Scientist: The target is an anti-sigma factor antagonist from Bacteroidota.

Target sequence: MKYELEEQDKYTIITLKQEKVDSSIAPDIKSKLVKMHAEGVGNLVIDLADVKYMDSSGLSALLVGNRLFTEDGGDFILCNISDHVMKLINISQLDKVLSIVQNKEEAVDLVYMNELEREFKKENPDGE

Starting minibinder: MSAAEEERIDKALEAFFDFVLEIAERKATPADLRRLLEMMAELRQYYPDEEFERIFGKTYEAFQ

Modelled complex:
């Protein structure tokens, strides 16, 4: 699959360079998400600006990624979502599960806000 | 969790969402609603109750 990465100290942005996210690439997306998490990426932003269409395989891949990153206390944030993809998320009731913002700038702001909140809680770590 | 078990859960999720998206494009029938409940019963085995309700709890009601 085609993608671009922006790697920064507190976050990574992956931009999917695919117009369709379906069963032909969903396994590759899942594998990439697992690999990035295994390599130490804690906060991930998924930029969907080029994605025009998605199906159930794509939705499943996003849910897998969400669970993977948030189980460790990190962020998994979607941005630049098309009307079609947003409709699928709403129909599937995943709008209450997935973290969604308008654009990359808002996603980065959210990562930093969440990191600050976690730092304020260091005297009572979430591991209790 | 084994790779095989994760694959089984993934396939169940894909089948579930595929069906939800299909019946959303047409009028759901009583048979569709029964099938939806059967798929949800299978998925419930893979999720803690609170997570299951958060992800799937409103789906059946959306098609009544």
């Amino acid at each position: 699959m085609k993608y671009e990465l922006e790697e920064q100290d507190k976050y990574t942005i992956i931009t999917l360079k695919q117009e369709k996210v379906d069963s032909s690439i969903a396994p590759d997306i899942k594998s990439k998400l697992v690999k990035m998490h295994a390599e130490g990426v804690g906060n991930l932003v998924i930029d969907l600006a080029d994605v025009k269409y998605m199906d159930s395989s794509g939705l499943s891949a996003l849910l897998v990624g969400n669970r993977l990153f948030t189980e460790d206390g990190g962020d998994f944030i979607l941005c630049n979502i098309s009307d079609h993809v947003m409709k699928l998320i709403n129909i599937s009731q995943l709008d209450k599960v997935l973290s969604i913002v308008q654009n990359k700038e808002e996603a980065v702001d959210l990562v930093y806000m969440n990191e600050l909140e976690r730092e304020f809680k260091k005297e009572n770590p979430d591991g209790e | 969790m084994s790779a095989a078990e994760e694959e089984r859960i993934d396939k169940a999720l894909e089948a579930f969402f595929d069906f939800v998206l299909e019946i959303a494009e047409r009028k759901a029938t009583p048979a569709d609603l029964r099938r939806l409940l059967e798929m949800m019963a299978e998925l419930r085995q893979y999720y803690p109750d609170e997570e299951f309700e958060r992800i799937f709890g409103k789906t059946y009601e959306a098609f009544q």

Colleague: Every structure and binding outcome here is computed, not measured.

Scientist: Does leucine in place of the binder's Ala62, in helix 3, help or hurt?

Colleague: Neither, by prediction. Neither version docks convincingly, so there are no contacts to compare. The starting design remains the running best.

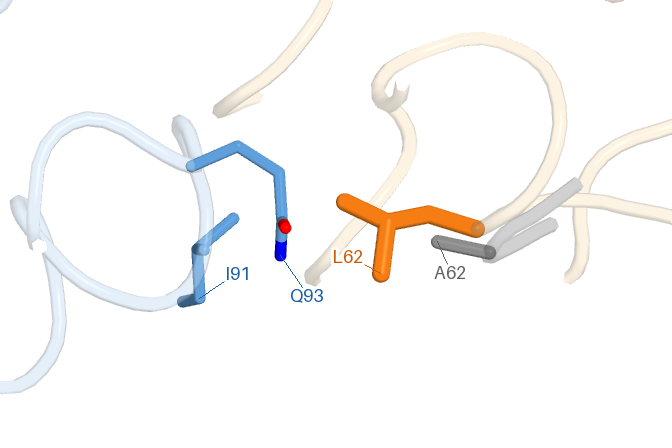
Leucine in place of Ala62 near target Ile91 and Gln93, with the old side chain gray, the new one orange and target residues blue. Here and below, any dashes link polar atoms that lie close in one sampled model; the discussion ignores those that don't recur across predictions.

Scientist: Estimate whether lysine in place of Asp18, in helix 1, improves, impairs or maintains binding.

Colleague: It likely maintains it. Reversing the charge leaves the modelled placement uncertain, and Asp18 stays.

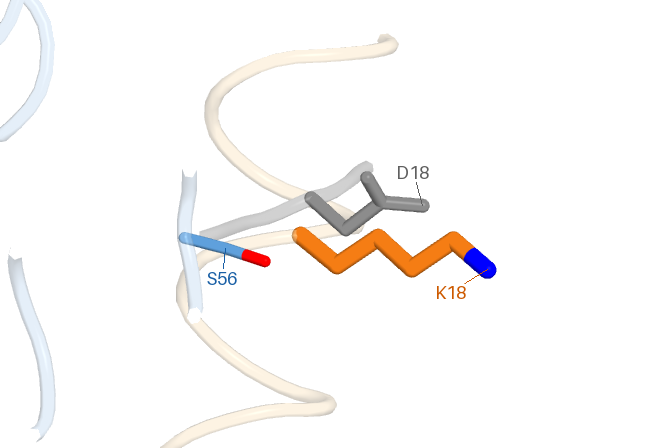
Lysine in place of Asp18, with target Ser56.

Scientist: Is binding lower or higher with asparagine in place of Phe17 and isoleucine in place of Val20?

Colleague: Predicted lower, so both are dropped. Helix 1 loses a hydrophobic ring, which may matter, but with paired changes and no reliable pose, the cause is unclear.

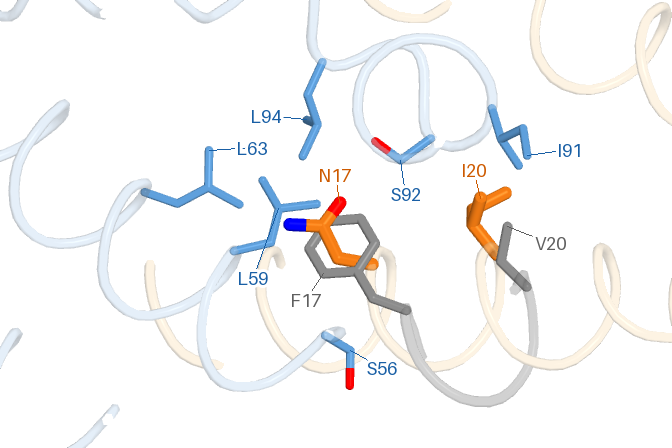
Asparagine in place of Phe17 and isoleucine in place of Val20, with target Leu59, Leu63 and Ile91.

Scientist: Is isoleucine in place of Ala24 likely to make the binder stickier?

Colleague: No, likely less sticky, so alanine stays. Branched side chains suit helices less well, though no dependable pose links that to the result.

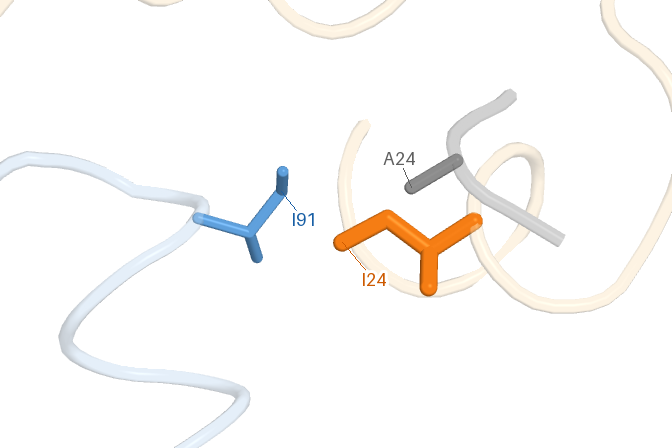
Isoleucine in place of Ala24, with target Ile91.

Scientist: Do asparagine in place of Asp10 and isoleucine in place of Glu14 help or hurt?

Colleague: Neither, as modelled. Removing these negative charges from helix 1 leaves docking unresolved, and the pair is set aside.

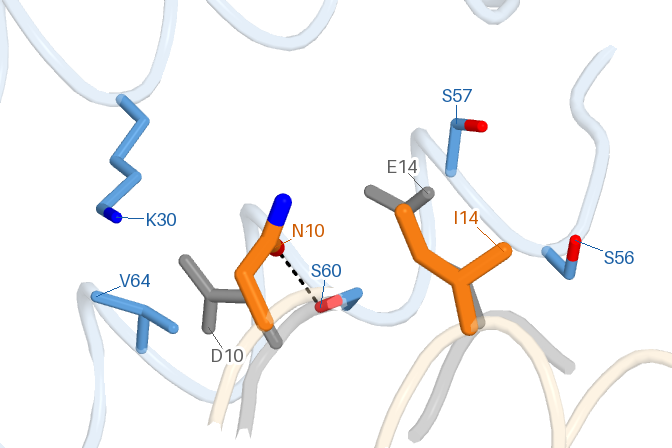
Asparagine in place of Asp10 and isoleucine in place of Glu14, with target Lys30, Ser56 and Ser60.

Scientist: What's your estimate for leucine in place of Phe17, with phenylalanine in place of the loop residue Tyr47?

Colleague: Binding likely holds about level. Both replacements are hydrophobic, but the pose remains uncertain. We keep the starting design.

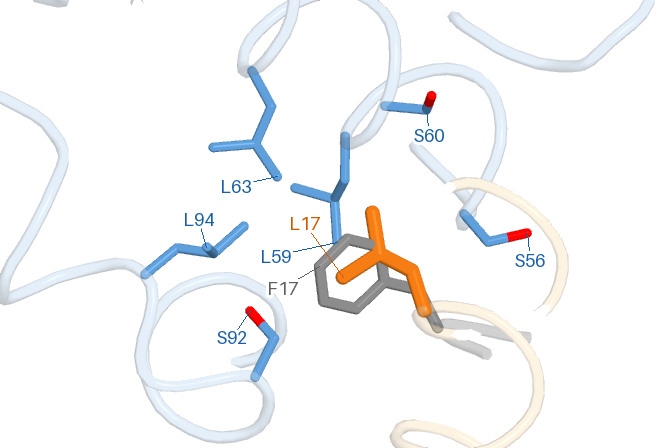
Leucine in place of Phe17, with target Leu59, Leu63 and Leu94.

Scientist: Is binding lower or higher with valine in place of Glu14 and phenylalanine in place of Leu21?

Colleague: Predicted higher, and this becomes the running best. A credible pose now appears, with helix 1 against the target. Val14 rests on the target's Ser56, while Phe21 meets its Ser56, Leu59, Leu88 and Ile91. An aromatic ring plausibly suits that largely hydrophobic patch, though this trial can't separate the two replacements.

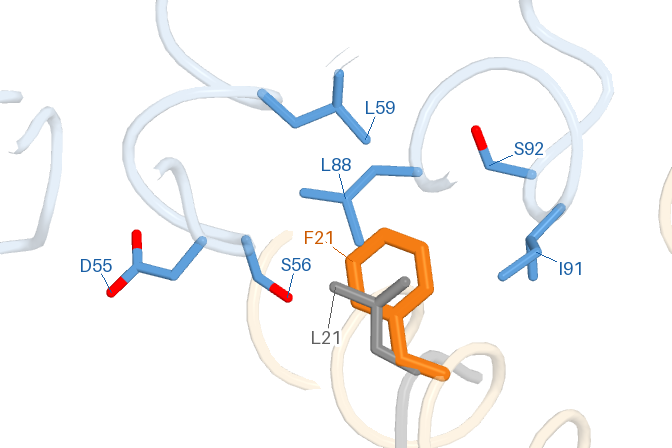
Phenylalanine in place of Leu21, with target Ser56, Leu59, Leu88 and Ile91.

Scientist: Is proline in place of Lys58 likely to make it stickier?

Colleague: Yes, likely stickier, and it's kept. Both residues lie against the target's Gln93 and Lys96 from helix 3, and the binder's Tyr47 now reaches target Arg67. Removing a positive charge beside Lys96 may ease repulsion, or proline may stiffen the local backbone.

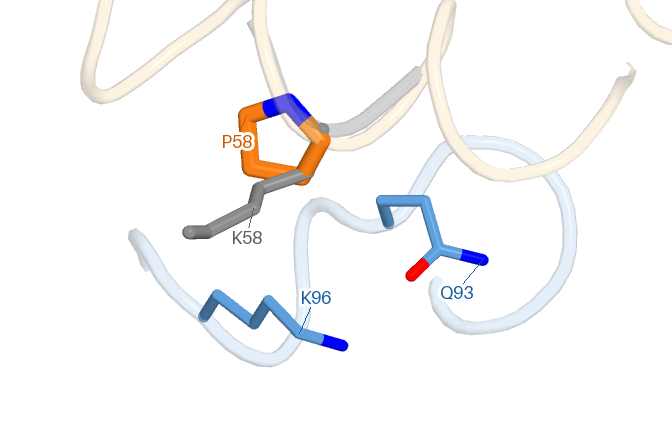
Proline in place of Lys58, with target Gln93 and Lys96.

Scientist: Does alanine in place of Thr59, next along helix 3, help or hurt?

Colleague: It's predicted to help, and is carried forward. Threonine hydrogen-bonds to the backbone of target Ser92, whereas alanine only grazes Ser92 and Gln93. The binder's Phe17 also leaves target Leu59, and Tyr47 leaves Arg67. These losses don't explain the gain; perhaps a small, helix-favoring residue simply fits better.

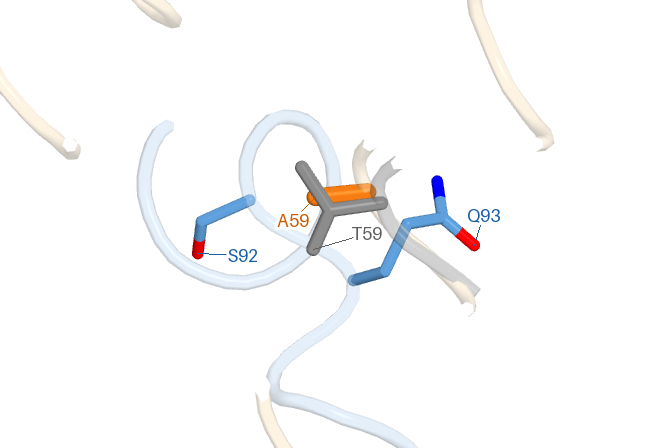
Alanine in place of Thr59, with target Ser92 and Gln93.

Scientist: Estimate the effect of leucine in place of Ile9 and glutamine in place of Arg34.

Colleague: They likely improve binding, and both join the running best. In helix 1, Leu9 brushes target Arg67, where isoleucine had no lasting contact. Position 34, in helix 2, stays off the target. The binder's Phe17 regains target Leu59, and its Tyr46 backbone hydrogen-bonds to Arg67. The benefit may be indirect, and neither replacement can claim it alone.

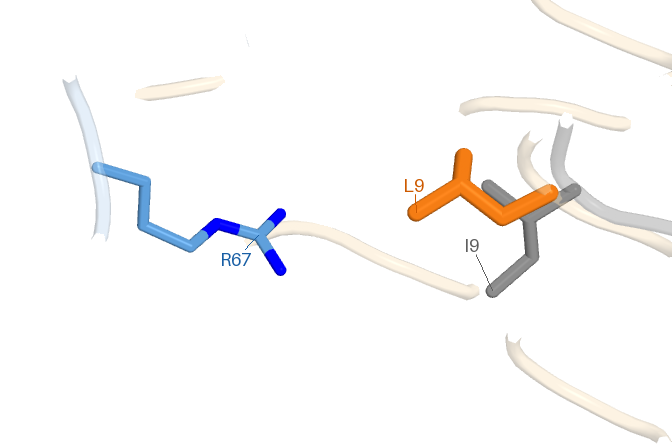
Leucine in place of Ile9, with target Arg67.

Scientist: Is binding lower or higher with proline in place of Leu9 and valine in place of Ala62?

Colleague: Predicted far lower, so both are discarded. Pro9 loses the light touch on target Arg67, while Val62 meets target Gln93 as alanine does. The binder's Glu51 reaches Arg67, but Tyr46 loses its bond there, and Phe17 leaves target Ser56. Proline could disrupt helix 1, though valine may share the blame.

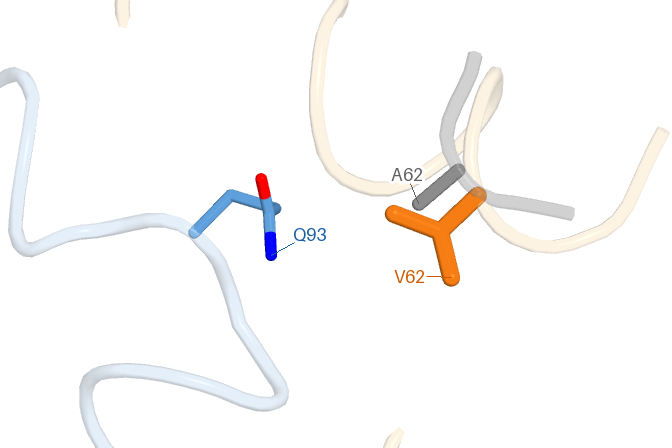
Valine in place of Ala62, with target Gln93.

Scientist: Are glycine in place of Leu13 and aspartate in place of Tyr46 likely to make it stickier?

Colleague: No, likely much less sticky, and neither stays. Leu13's packing on target Ser60 disappears, as does Tyr46's bond from helix 2 to Arg67. The binder's Phe21 picks up target Ser56, but Phe17 loses Ser56 and Leu59, and Asp18 loses its backbone bond to Ser56. Removing both large side chains may loosen the binding face, and glycine tends to destabilize helices.

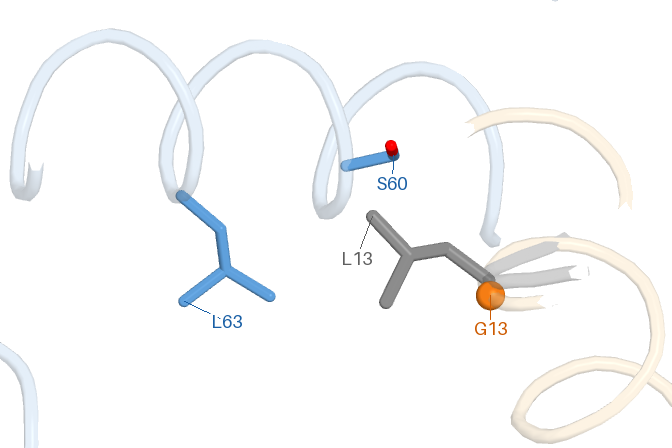
Glycine in place of Leu13, with target Ser60 and Leu63.

Scientist: Does valine in place of Phe52 help or hurt?

Colleague: It helps in the prediction, giving a new running best. Neither side chain at this helix 3 position holds any contact with the target, so the contacts offer no explanation. The binder's own packing may change.

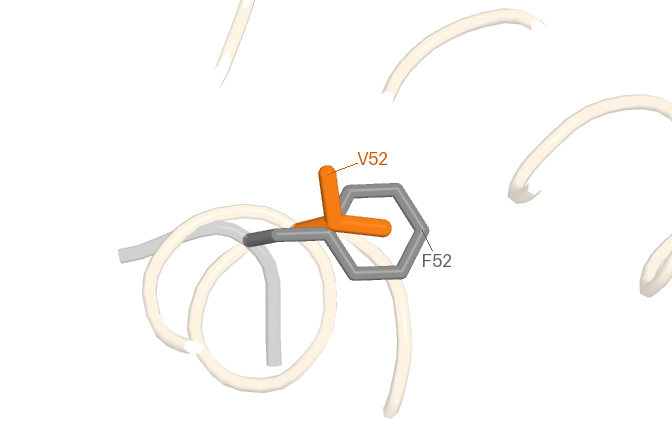
Valine in place of Phe52, with no target residue close enough to draw.

Scientist: Would you estimate that glutamate in place of Asp10 improves, impairs or maintains binding?

Colleague: It likely maintains it, and Asp10 stays. Aspartate forms a salt bridge with target Lys30 and a hydrogen bond with Ser60. The longer glutamate keeps only the hydrogen bond, suggesting that the bridge is dispensable.

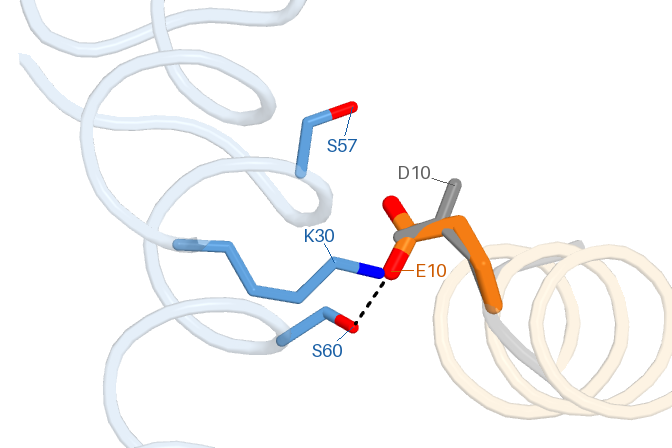
Glutamate in place of Asp10, with target Lys30 and Ser60.

Scientist: Is binding lower or higher with tyrosine in place of Phe21 and lysine in place of Ile55?

Colleague: Far lower, by prediction, and both are dropped. Tyr21 retains the ring's contacts and adds hydrogen bonds to target Ser92 and the Leu88 backbone. The binder's Val20 and Ala59 also settle against Ser92. In helix 3, however, Ile55 covers target Leu63 and Val97, while lysine keeps only Val97. Putting a charge or a hydroxyl against hydrophobic surface may cost more than the new bonds repay; either could be responsible.

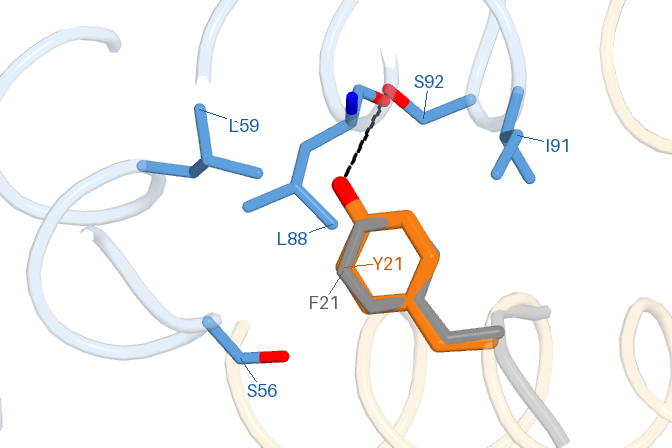
Tyrosine in place of Phe21, with target Leu59, Leu88, Ile91 and Ser92.

Scientist: Is phenylalanine in place of Leu9 likely to make it stickier?

Colleague: No, likely less sticky, so leucine stays. The ring only skims target Val64 as well as Arg67, while the binder's Phe17 loses target Leu59. Bulk at this edge may shift helix 1 unfavorably.

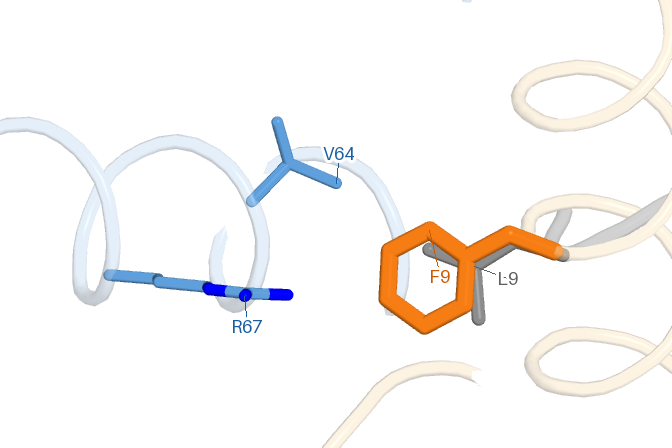
Phenylalanine in place of Leu9, with target Val64 and Arg67.

Scientist: Does aspartate in place of Ala59 help or hurt?

Colleague: It's predicted to hurt greatly, and alanine stays. The light contact with target Ser92 and Gln93 gives way to no reliable pose at all. Since threonine also fares worse than alanine, this spot seems to prefer something small and nonpolar.

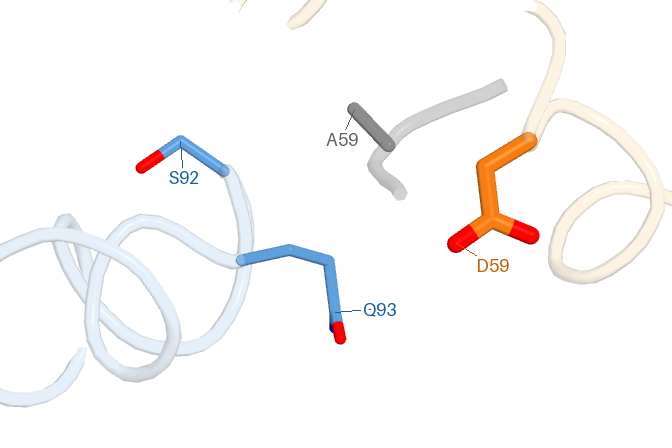
Aspartate in place of Ala59, laid onto the earlier design's pose, with target Ser92 and Gln93.

Scientist: What's your estimate for tryptophan in place of Phe17?

Colleague: It likely impairs binding and isn't kept. Phenylalanine lies against the target's Ser56, Leu59, Leu63, Ser92 and Leu94; tryptophan keeps all but Leu59. The binder's Phe21 gains Ser56, but Asp10 loses its bond to Ser60. The larger ring may seat less well.

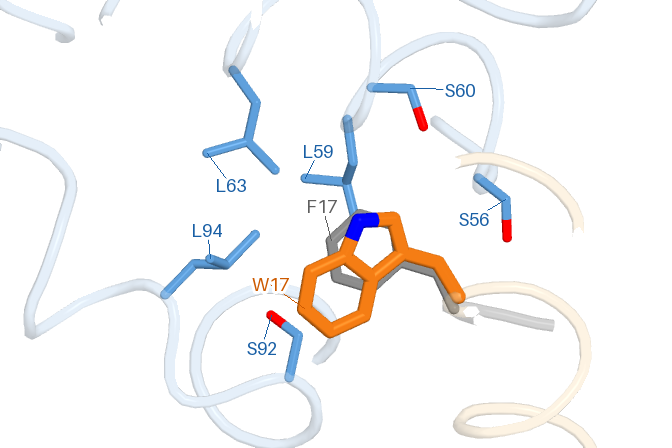
Tryptophan in place of Phe17, with target Ser56, Leu59, Leu63, Ser92 and Leu94.

Scientist: Which design comes out best overall?

Colleague: The one carrying Leu9, Val14, Phe21, Gln34, Val52, Pro58 and Ala59. It has a confidently modelled interface and far better predicted binding than the start.

Its sequence is: MSAAEEERLDKALVAFFDFVFEIAERKATPADLQRLLEMMAELRQYYPDEEVERIFGPAYEAFQ

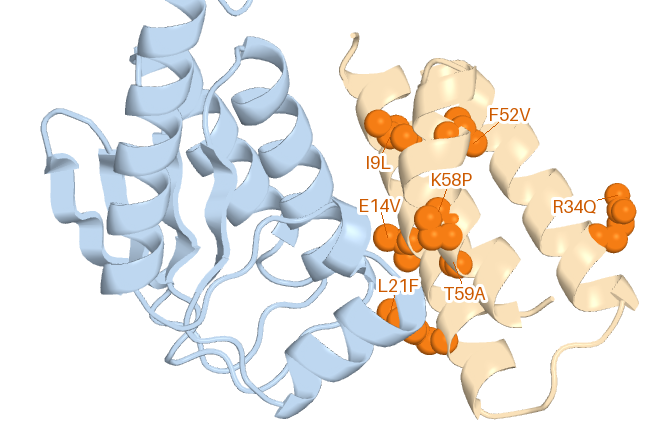
The whole final complex, with the target pale blue, the binder pale orange and side chains that differ from the start as orange spheres.

Scientist: So what does this target want from a binder?

Colleague: The predictions favor hydrophobic cover for its Leu59, Leu63, Leu88, Ile91, Leu94 and Val97. The binder supplies that through Phe17, Val20 and Phe21 in helix 1, and Ile55 and Phe56 in helix 3. Its Leu13 and Val14 rest on target Ser60 and Ser56, where Asp10 and Asp18 respectively add hydrogen bonds, and Tyr47 meets target Arg67. Near the target's Ser92, Gln93 and Lys96, compact uncharged residues are favored, as with binder Pro58, Ala59 and Ala62.

The predictions argue against larger rings at binder positions 9 and 17, and against aspartate at 59. Less certainly, because those trials pair replacements, they disfavor proline or glycine within helix 1 and polar groups on the hydrophobic patch. Extra hydrogen bonds alone don't ensure better predicted binding.